Engineer: A histidine sits on a helix of our target, the PncC protein, with small alanines and an aspartate close by. What does this surface want from a minibinder?

The target sequence: MTLLEDATRKGLTIATAESCTGGMVAAALSDPAGASAMFLWGVVTYSNAAKVDLLGVRPETLERVGAVSEEVAEEMARGARGRSGADIAVAITGIAGPGGSDHKPEGRVCFGLATRDGCTKETVEFGALGRALVRAAARDHALSLLSRAVTSAQ

The starting binder: SEEAEKTLRFLYLLAEEAMKKGFTYEEWEEIVKTVLEKNLKDKELAEKILKAMMNVFKTWKKQQ

The two are predicted to dock like this:
Amino acid sequence: MTLLEDATRKGLTIATAESCTGGMVAAALSDPAGASAMFLWGVVTYSNAAKVDLLGVRPETLERVGAVSEEVAEEMARGARGRSGADIAVAITGIAGPGGSDHKPEGRVCFGLATRDGCTKETVEFGALGRALVRAAARDHALSLLSRAVTSAQ
Amino acid sequence: SEEAEKTLRFLYLLAEEAMKKGFTYEEWEEIVKTVLEKNLKDKELAEKILKAMMNVFKTWKKQQ
Repeated sequence: MTLLEDATRKGLTIATAESCTGGMVAAALSDPAGASAMFLWGVVTYSNAAKVDLLGVRPETLERVGAVSEEVAEEMARGARGRSGADIAVAITGIAGPGGSDHKPEGRVCFGLATRDGCTKETVEFGALGRALVRAAARDHALSLLSRAVTSAQ
Repeated sequence: SEEAEKTLRFLYLLAEEAMKKGFTYEEWEEIVKTVLEKNLKDKELAEKILKAMMNVFKTWKKQQ
């Protein structure tokens, strides 16, 4: 059963908050016909200012731990869920490369997943796969998080 | 490359099934190696993808 089929059957909606993936998750979610039944809303917050302005990420969190952090990913996911009205929101913030940034390595990607049950967060170290593959891996990981969230929902 | 991206997508779908079926790390590693050997000629990239997919599996195993 596809994500779209499962989400549509359960009446569940999805929003995205992307950074390093640049809209790739939203593109994947909107690709199948009928996607509007599931996919409500997506934003690409490629700068820290955009994270604050569009998602309500706190400037203090960005200053303390940086954009590539589970803390910021959680705030992005909660902000996306709240502002979109979606049942589920996934957030992605990471370092696609080339190279690392701010003492963090290439291929570190943090995810937030907000549902009615709260918000979870995780970090995946994809490693130095190169920019294109880190971005693709992050997209596929976010899609897997969404699939699991939909499967687990009543 | 387009081949590497397609292979990565396939590995993510396999990871979901492997988690559902309770595969061990050793079983997952052998599957990933087999898929990479059949689909990618770039051995250095394949090794990097293998490490990434083992990290994904480890993360998901902790959550069970």

Analyst: That is H141. The binder has 64 residues, so all higher numbers here belong to the target. Binder helix 1 lies along the target helix from L133 to S144, with Y12 hydrogen-bonded to H141, while helix 3 reaches the neighbouring strand and loop. Every structure and binding outcome here is a computer prediction, with nothing measured.

Engineer: What does Y12F/V56S/Q63N do?

Analyst: It gives a predicted gain and becomes the parent sequence. F12 gives up the hydrogen bond to H141 but still rests on D140 and H141, and adds A137. On helix 3, S56 bonds to H141 where valine only grazed it, and N63 keeps the bond to E122 while losing R148. Dividing packing and hydrogen bonding between F12 and S56 may help, though no mutation is tested alone.

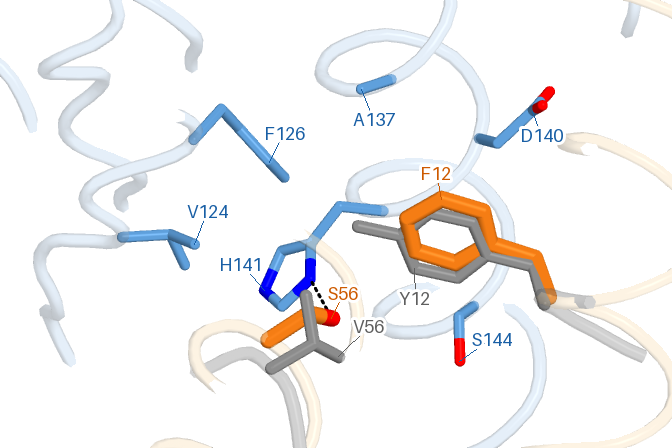
Y12F and V56S near target A137, D140 and H141, with old side chains gray, new ones orange and target residues blue. Throughout, dashed lines are the polar contacts of just the one model drawn; a bond that most other predictions lack is treated as absent in the text.

Engineer: And R9Q/I49M?

Analyst: Predicted binding is essentially unchanged, so the parent sequence stays. Q9 on helix 1 skims D140, as arginine did. M49 on helix 3 trades a glancing contact with L129 for packing against L133, with no evident net benefit.

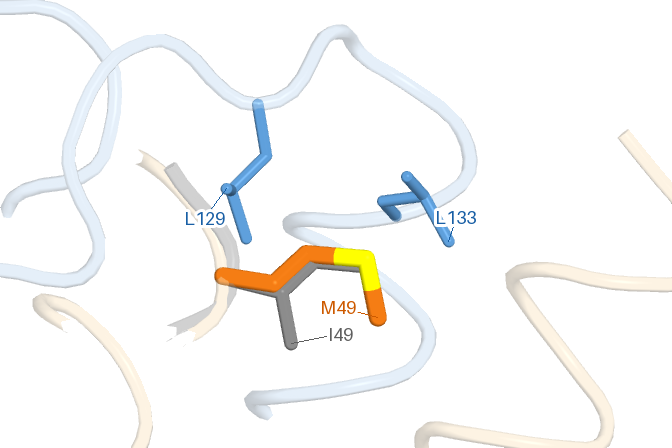
I49M beside target L129 and L133.

Engineer: What about F12K/E16D, both on helix 1?

Analyst: That is a large predicted loss. F12 lay against A137, D140 and H141, and E16 brushed the area around S144. The variant has no reliable placement, so I can only infer that a charged lysine is a poor substitute for the ring.

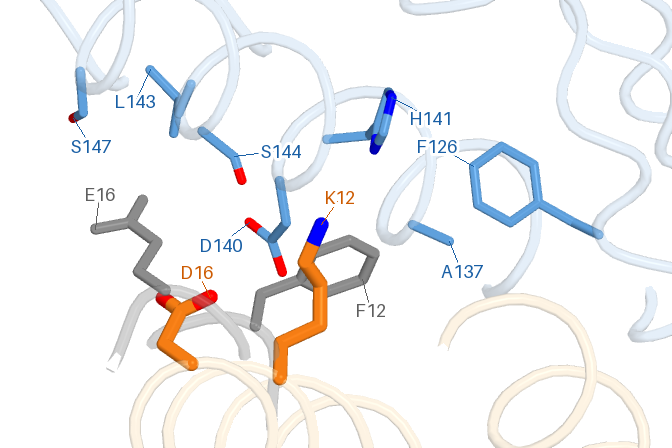
F12K and E16D with target A137, D140, H141 and S144.

Engineer: How does F12N/L45I/N63S fare?

Analyst: It ranks far lower. The mutations alter the ring against H141, the leucine against L133 and the hydrogen-bond partner of E122. The bound arrangement is too uncertain to show which matters most.

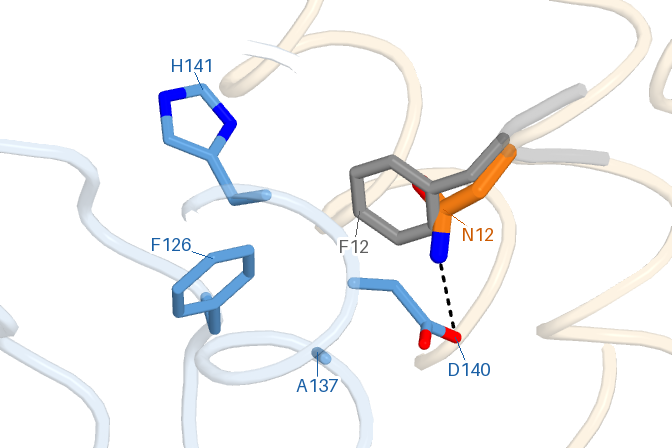
F12N near target A137, D140 and H141.

Engineer: And F12D/N55K?

Analyst: Predicted binding is sharply reduced, and the new contacts cannot be trusted. Aspartate would put a negative charge near D140 in place of the ring, while lysine replaces the helix 3 asparagine that bonded to the backbone of E125. Either could hurt.

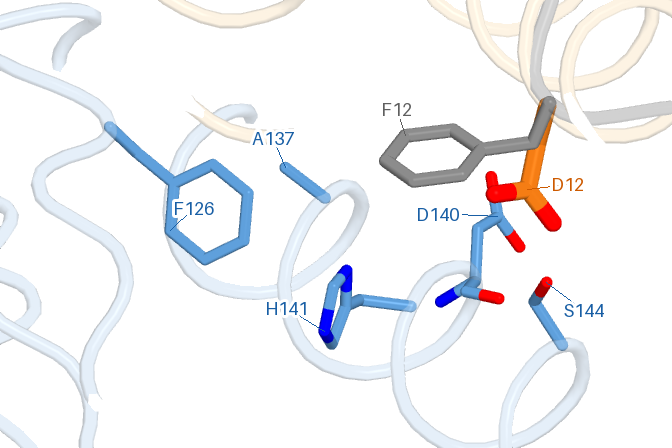
F12D laid onto the parent sequence's pose, near target A137, D140 and H141.

Engineer: What happens with E5K/E16A/N55E?

Analyst: The modelled interface deteriorates. On helix 1, K5 only grazes A136, where glutamate packed, and A16 has no lasting contact. E55 lies against E125 without the backbone hydrogen bond, and pairing two acids may add to the cost.

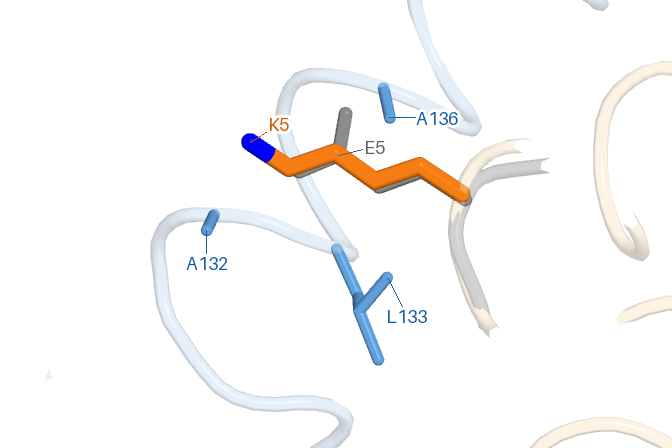
E5K beside target A132, L133 and A136.

Engineer: What of F12Y/E16P/I49Y?

Analyst: The predicted loss is large, with no dependable bound structure. Tyrosine fitted position 12 in the starting binder, so suspicion also falls on the others: proline may disrupt helix 1, and Y49 adds bulk where isoleucine just reached L129.

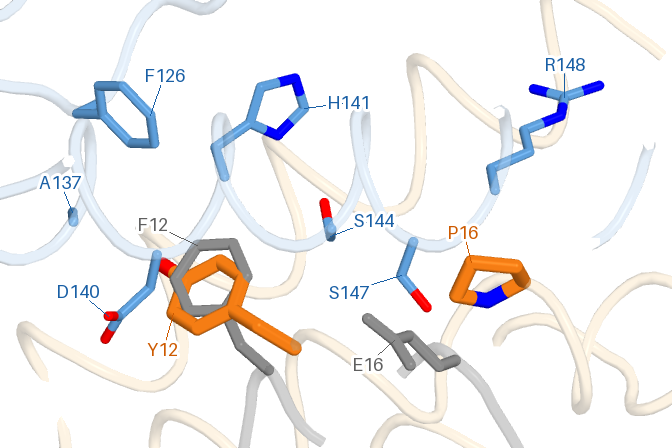
F12Y and E16P with target D140, H141, S144 and R148.

Engineer: And F12N/E16I?

Analyst: This variant ranks far below the parent sequence. N12 contacts D140 and bonds to its backbone, but loses the ring's packing on A137 and H141. I16 settles against S144, which glutamate only skimmed. The new contacts apparently cannot replace the broad surface that phenylalanine covers.

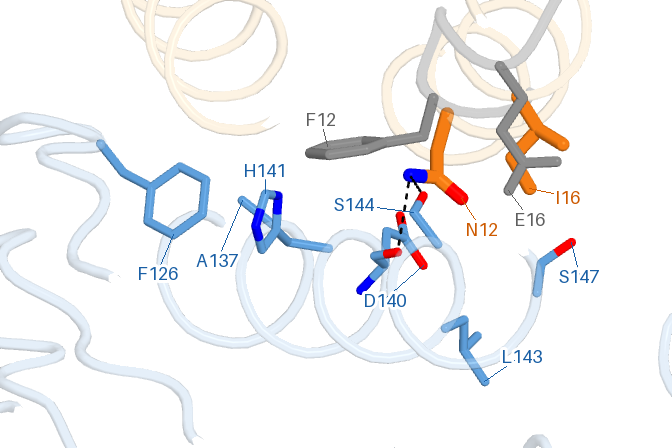
F12N and E16I near target A137, D140, H141 and S144.

Engineer: How about F12T/A52G?

Analyst: The modelled interface deteriorates badly. T12 keeps only D140, and G52 on helix 3 loses alanine's snug fit against F126 and L129. The hydrogen bonds from N55 and S56 go too. Both side chains shrink, which probably leaves gaps, and glycine may also loosen the helix.

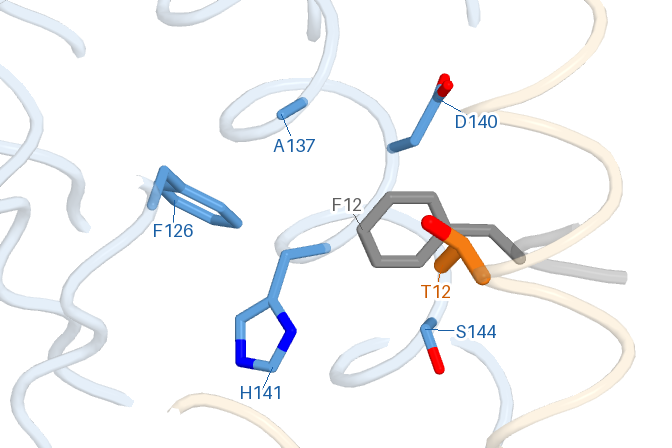
F12T beside target A137, D140 and H141.

Engineer: What does A4W/F12Y give?

Analyst: A large predicted loss. W4 on helix 1 rests on L133, as alanine did, while Y12 holds D140 but no longer A137 or H141. Tryptophan's bulk may shift the helix, or the hydroxyl may fit poorly now that S56 bonds to H141.

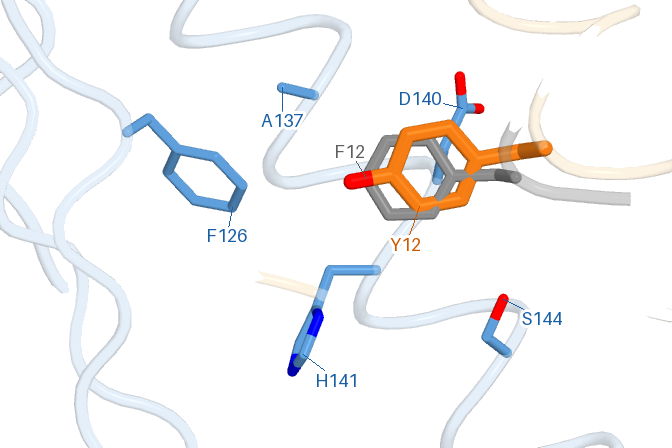
F12Y with target A137, D140 and H141.

Engineer: And M53V/W60S, on helix 3?

Analyst: Predicted binding is improved, and this becomes the parent sequence. W60 leaned on R148, whereas S60 hydrogen-bonds to it, and binder E16 gains a salt bridge to the same arginine. Polar partners seem to suit that charged side chain. Position 53 has no stable target contact either way, though it could contribute indirectly.

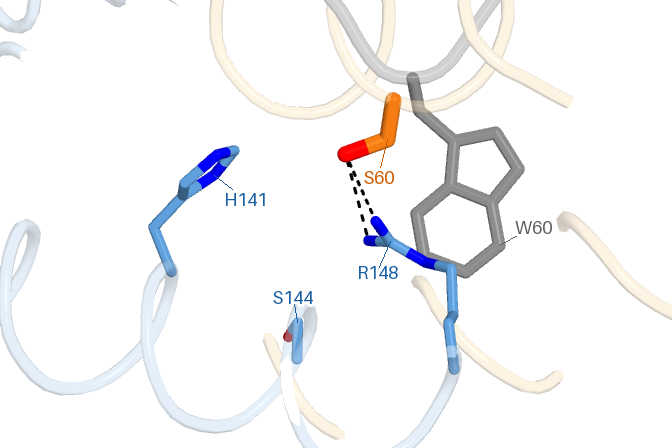
W60S near target H141, S144 and R148.

Engineer: What about F12H/E16G/N63Y?

Analyst: It ranks much lower. H12 bonds to the D140 backbone and meets S144, but no longer covers A137 or H141. G16 forfeits the hydrogen bond to S144 and the salt bridge to R148. Y63 swaps the bond with E122 for one to the K121 backbone, which seems poor compensation.

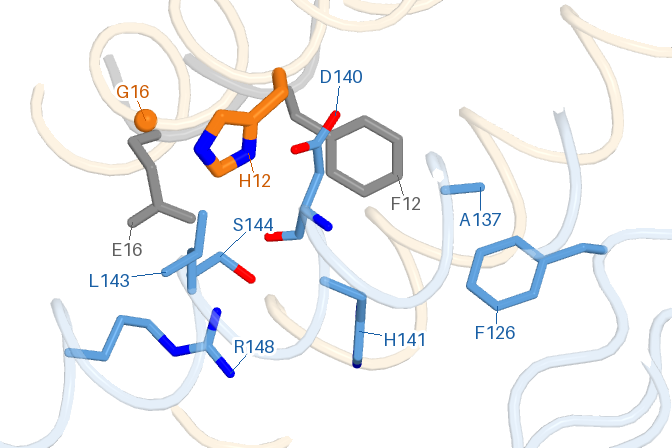
F12H and E16G with target D140, H141, S144 and R148.

Engineer: How does K48L/N55L do?

Analyst: Predicted binding is greatly reduced. Position 48 on helix 3 only brushes the loop at A128 and L129 in either form. L55 touches E125, but its side chain cannot hydrogen-bond to the backbone. Leaving that strand without its polar partner is the likelier cause.

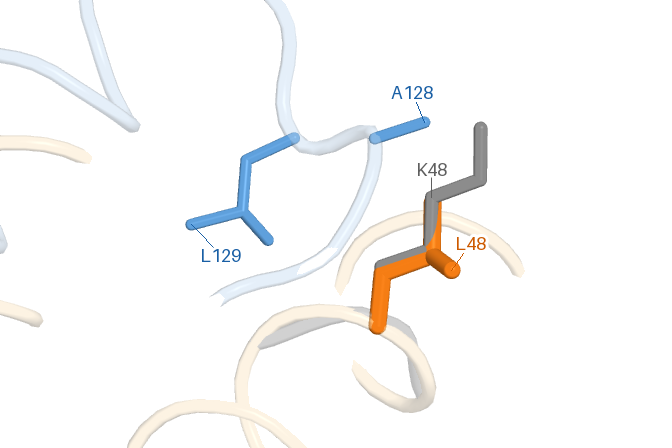
K48L beside target A128 and L129.

Engineer: And R9I/N63I?

Analyst: That brings a predicted loss. I9 removes a positive charge from near R139, but makes only faint contact. I63 cannot keep the hydrogen bond to E122, and the salt bridge between E16 and R148 also disappears. Those losses plausibly outweigh any relief from repulsion.

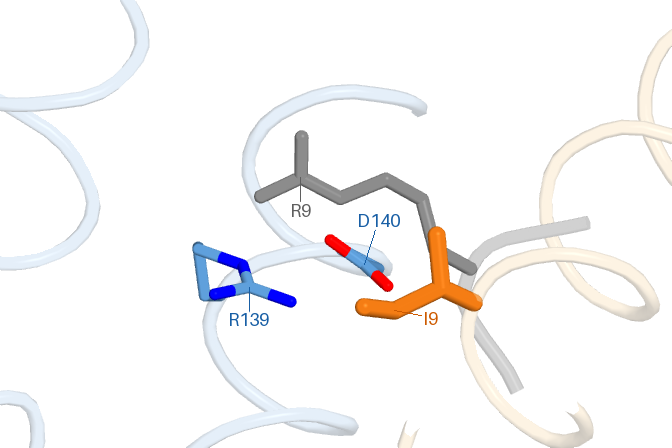
R9I near target R139 and D140.

Engineer: What happens with L45Y/I49F?

Analyst: The modelled interface deteriorates severely. Y45 sits on L133 as leucine did, and F49 remains at the fringe, near L129. The contacts change too little to explain the result.

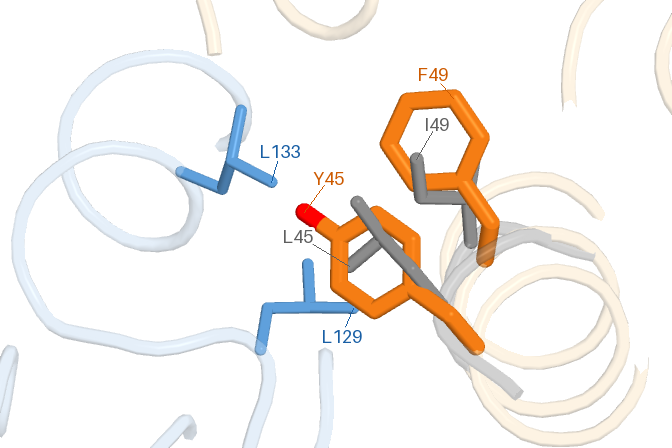
L45Y and I49F beside target L129 and L133.

Engineer: And M19L/T59V?

Analyst: It ranks higher and is the new parent sequence. L19 on helix 1 lies against R148, which methionine hardly reached. V59 on helix 3 keeps threonine's contacts with E122 and V124, and E5 regains its packing on A136. Leucine may suit the arginine's hydrocarbon stem, and a methyl in place of a hydroxyl may suit V124, but their contributions cannot be separated.

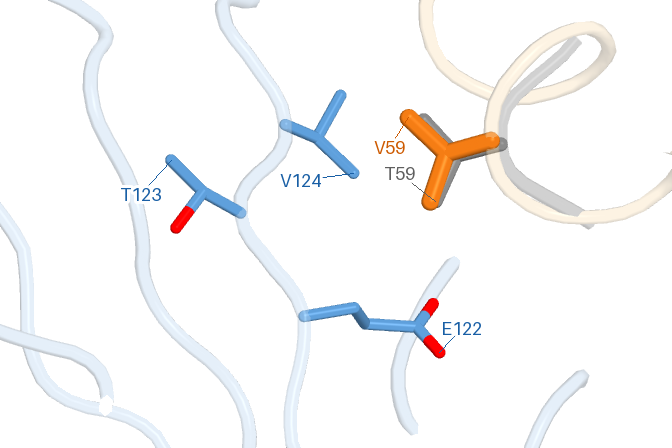
T59V with target E122, T123 and V124.

Engineer: What does L8N/R9N/N55H do?

Analyst: It produces a large predicted loss, leaving the binder's position uncertain. In the parent sequence, L8 on helix 1 covers A136 and A137, R9 forms a salt bridge with D140, and N55 bonds to the E125 backbone. The replacements plausibly weaken each of these.

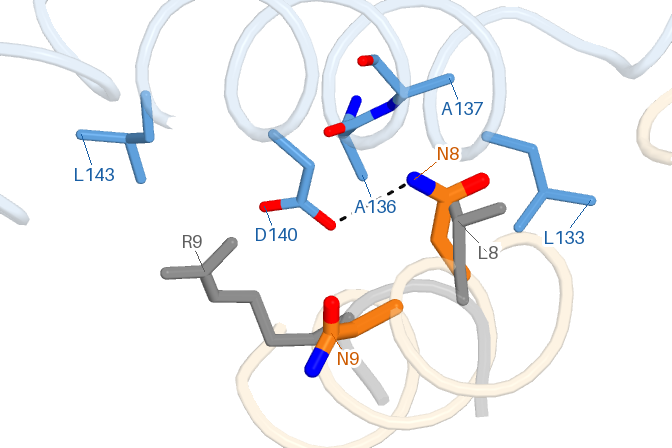
L8N and R9N near target A136, A137 and D140.

Engineer: Which design is best overall?

Analyst: The one carrying Y12F/M19L/M53V/V56S/T59V/W60S/Q63N. It ranks far higher than the start, and its interface is predicted with confidence.

Its sequence: SEEAEKTLRFLFLLAEEALKKGFTYEEWEEIVKTVLEKNLKDKELAEKILKAVMNSFKVSKKNQ

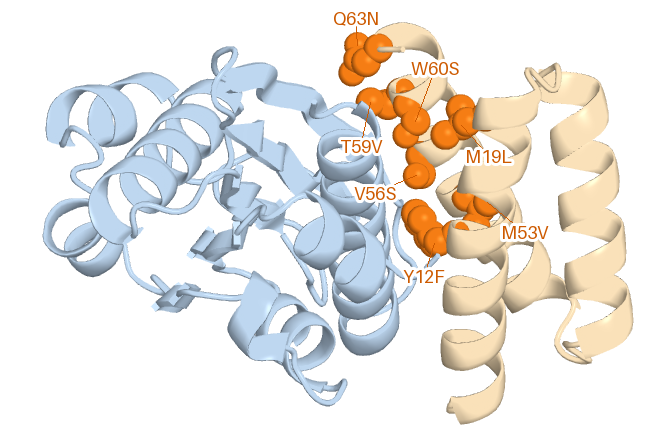
The final complex, with the target pale blue, the binder pale orange and side chains that differ from the start as orange spheres.

Engineer: So what does this target want from a binder?

Analyst: The predictions favor a nonpolar centre: F12 against A137, D140 and H141, L8 over A136 and A137, A4 and L45 on L133, and A52 against F126 and L129. Around it they favor well-placed polar groups, with N55 at the E125 backbone, S56 at H141, N63 at E122, and E16 and S60 at R148. L19 and V59 add aliphatic packing nearby.

They disfavor replacing F12: every such variant shows a large predicted loss, although each also carries other mutations. With the same caution, they argue against removing the amides at 55 and 63, putting glycine or proline into the contacting helices, and adding bulky aromatics near L129 and L133.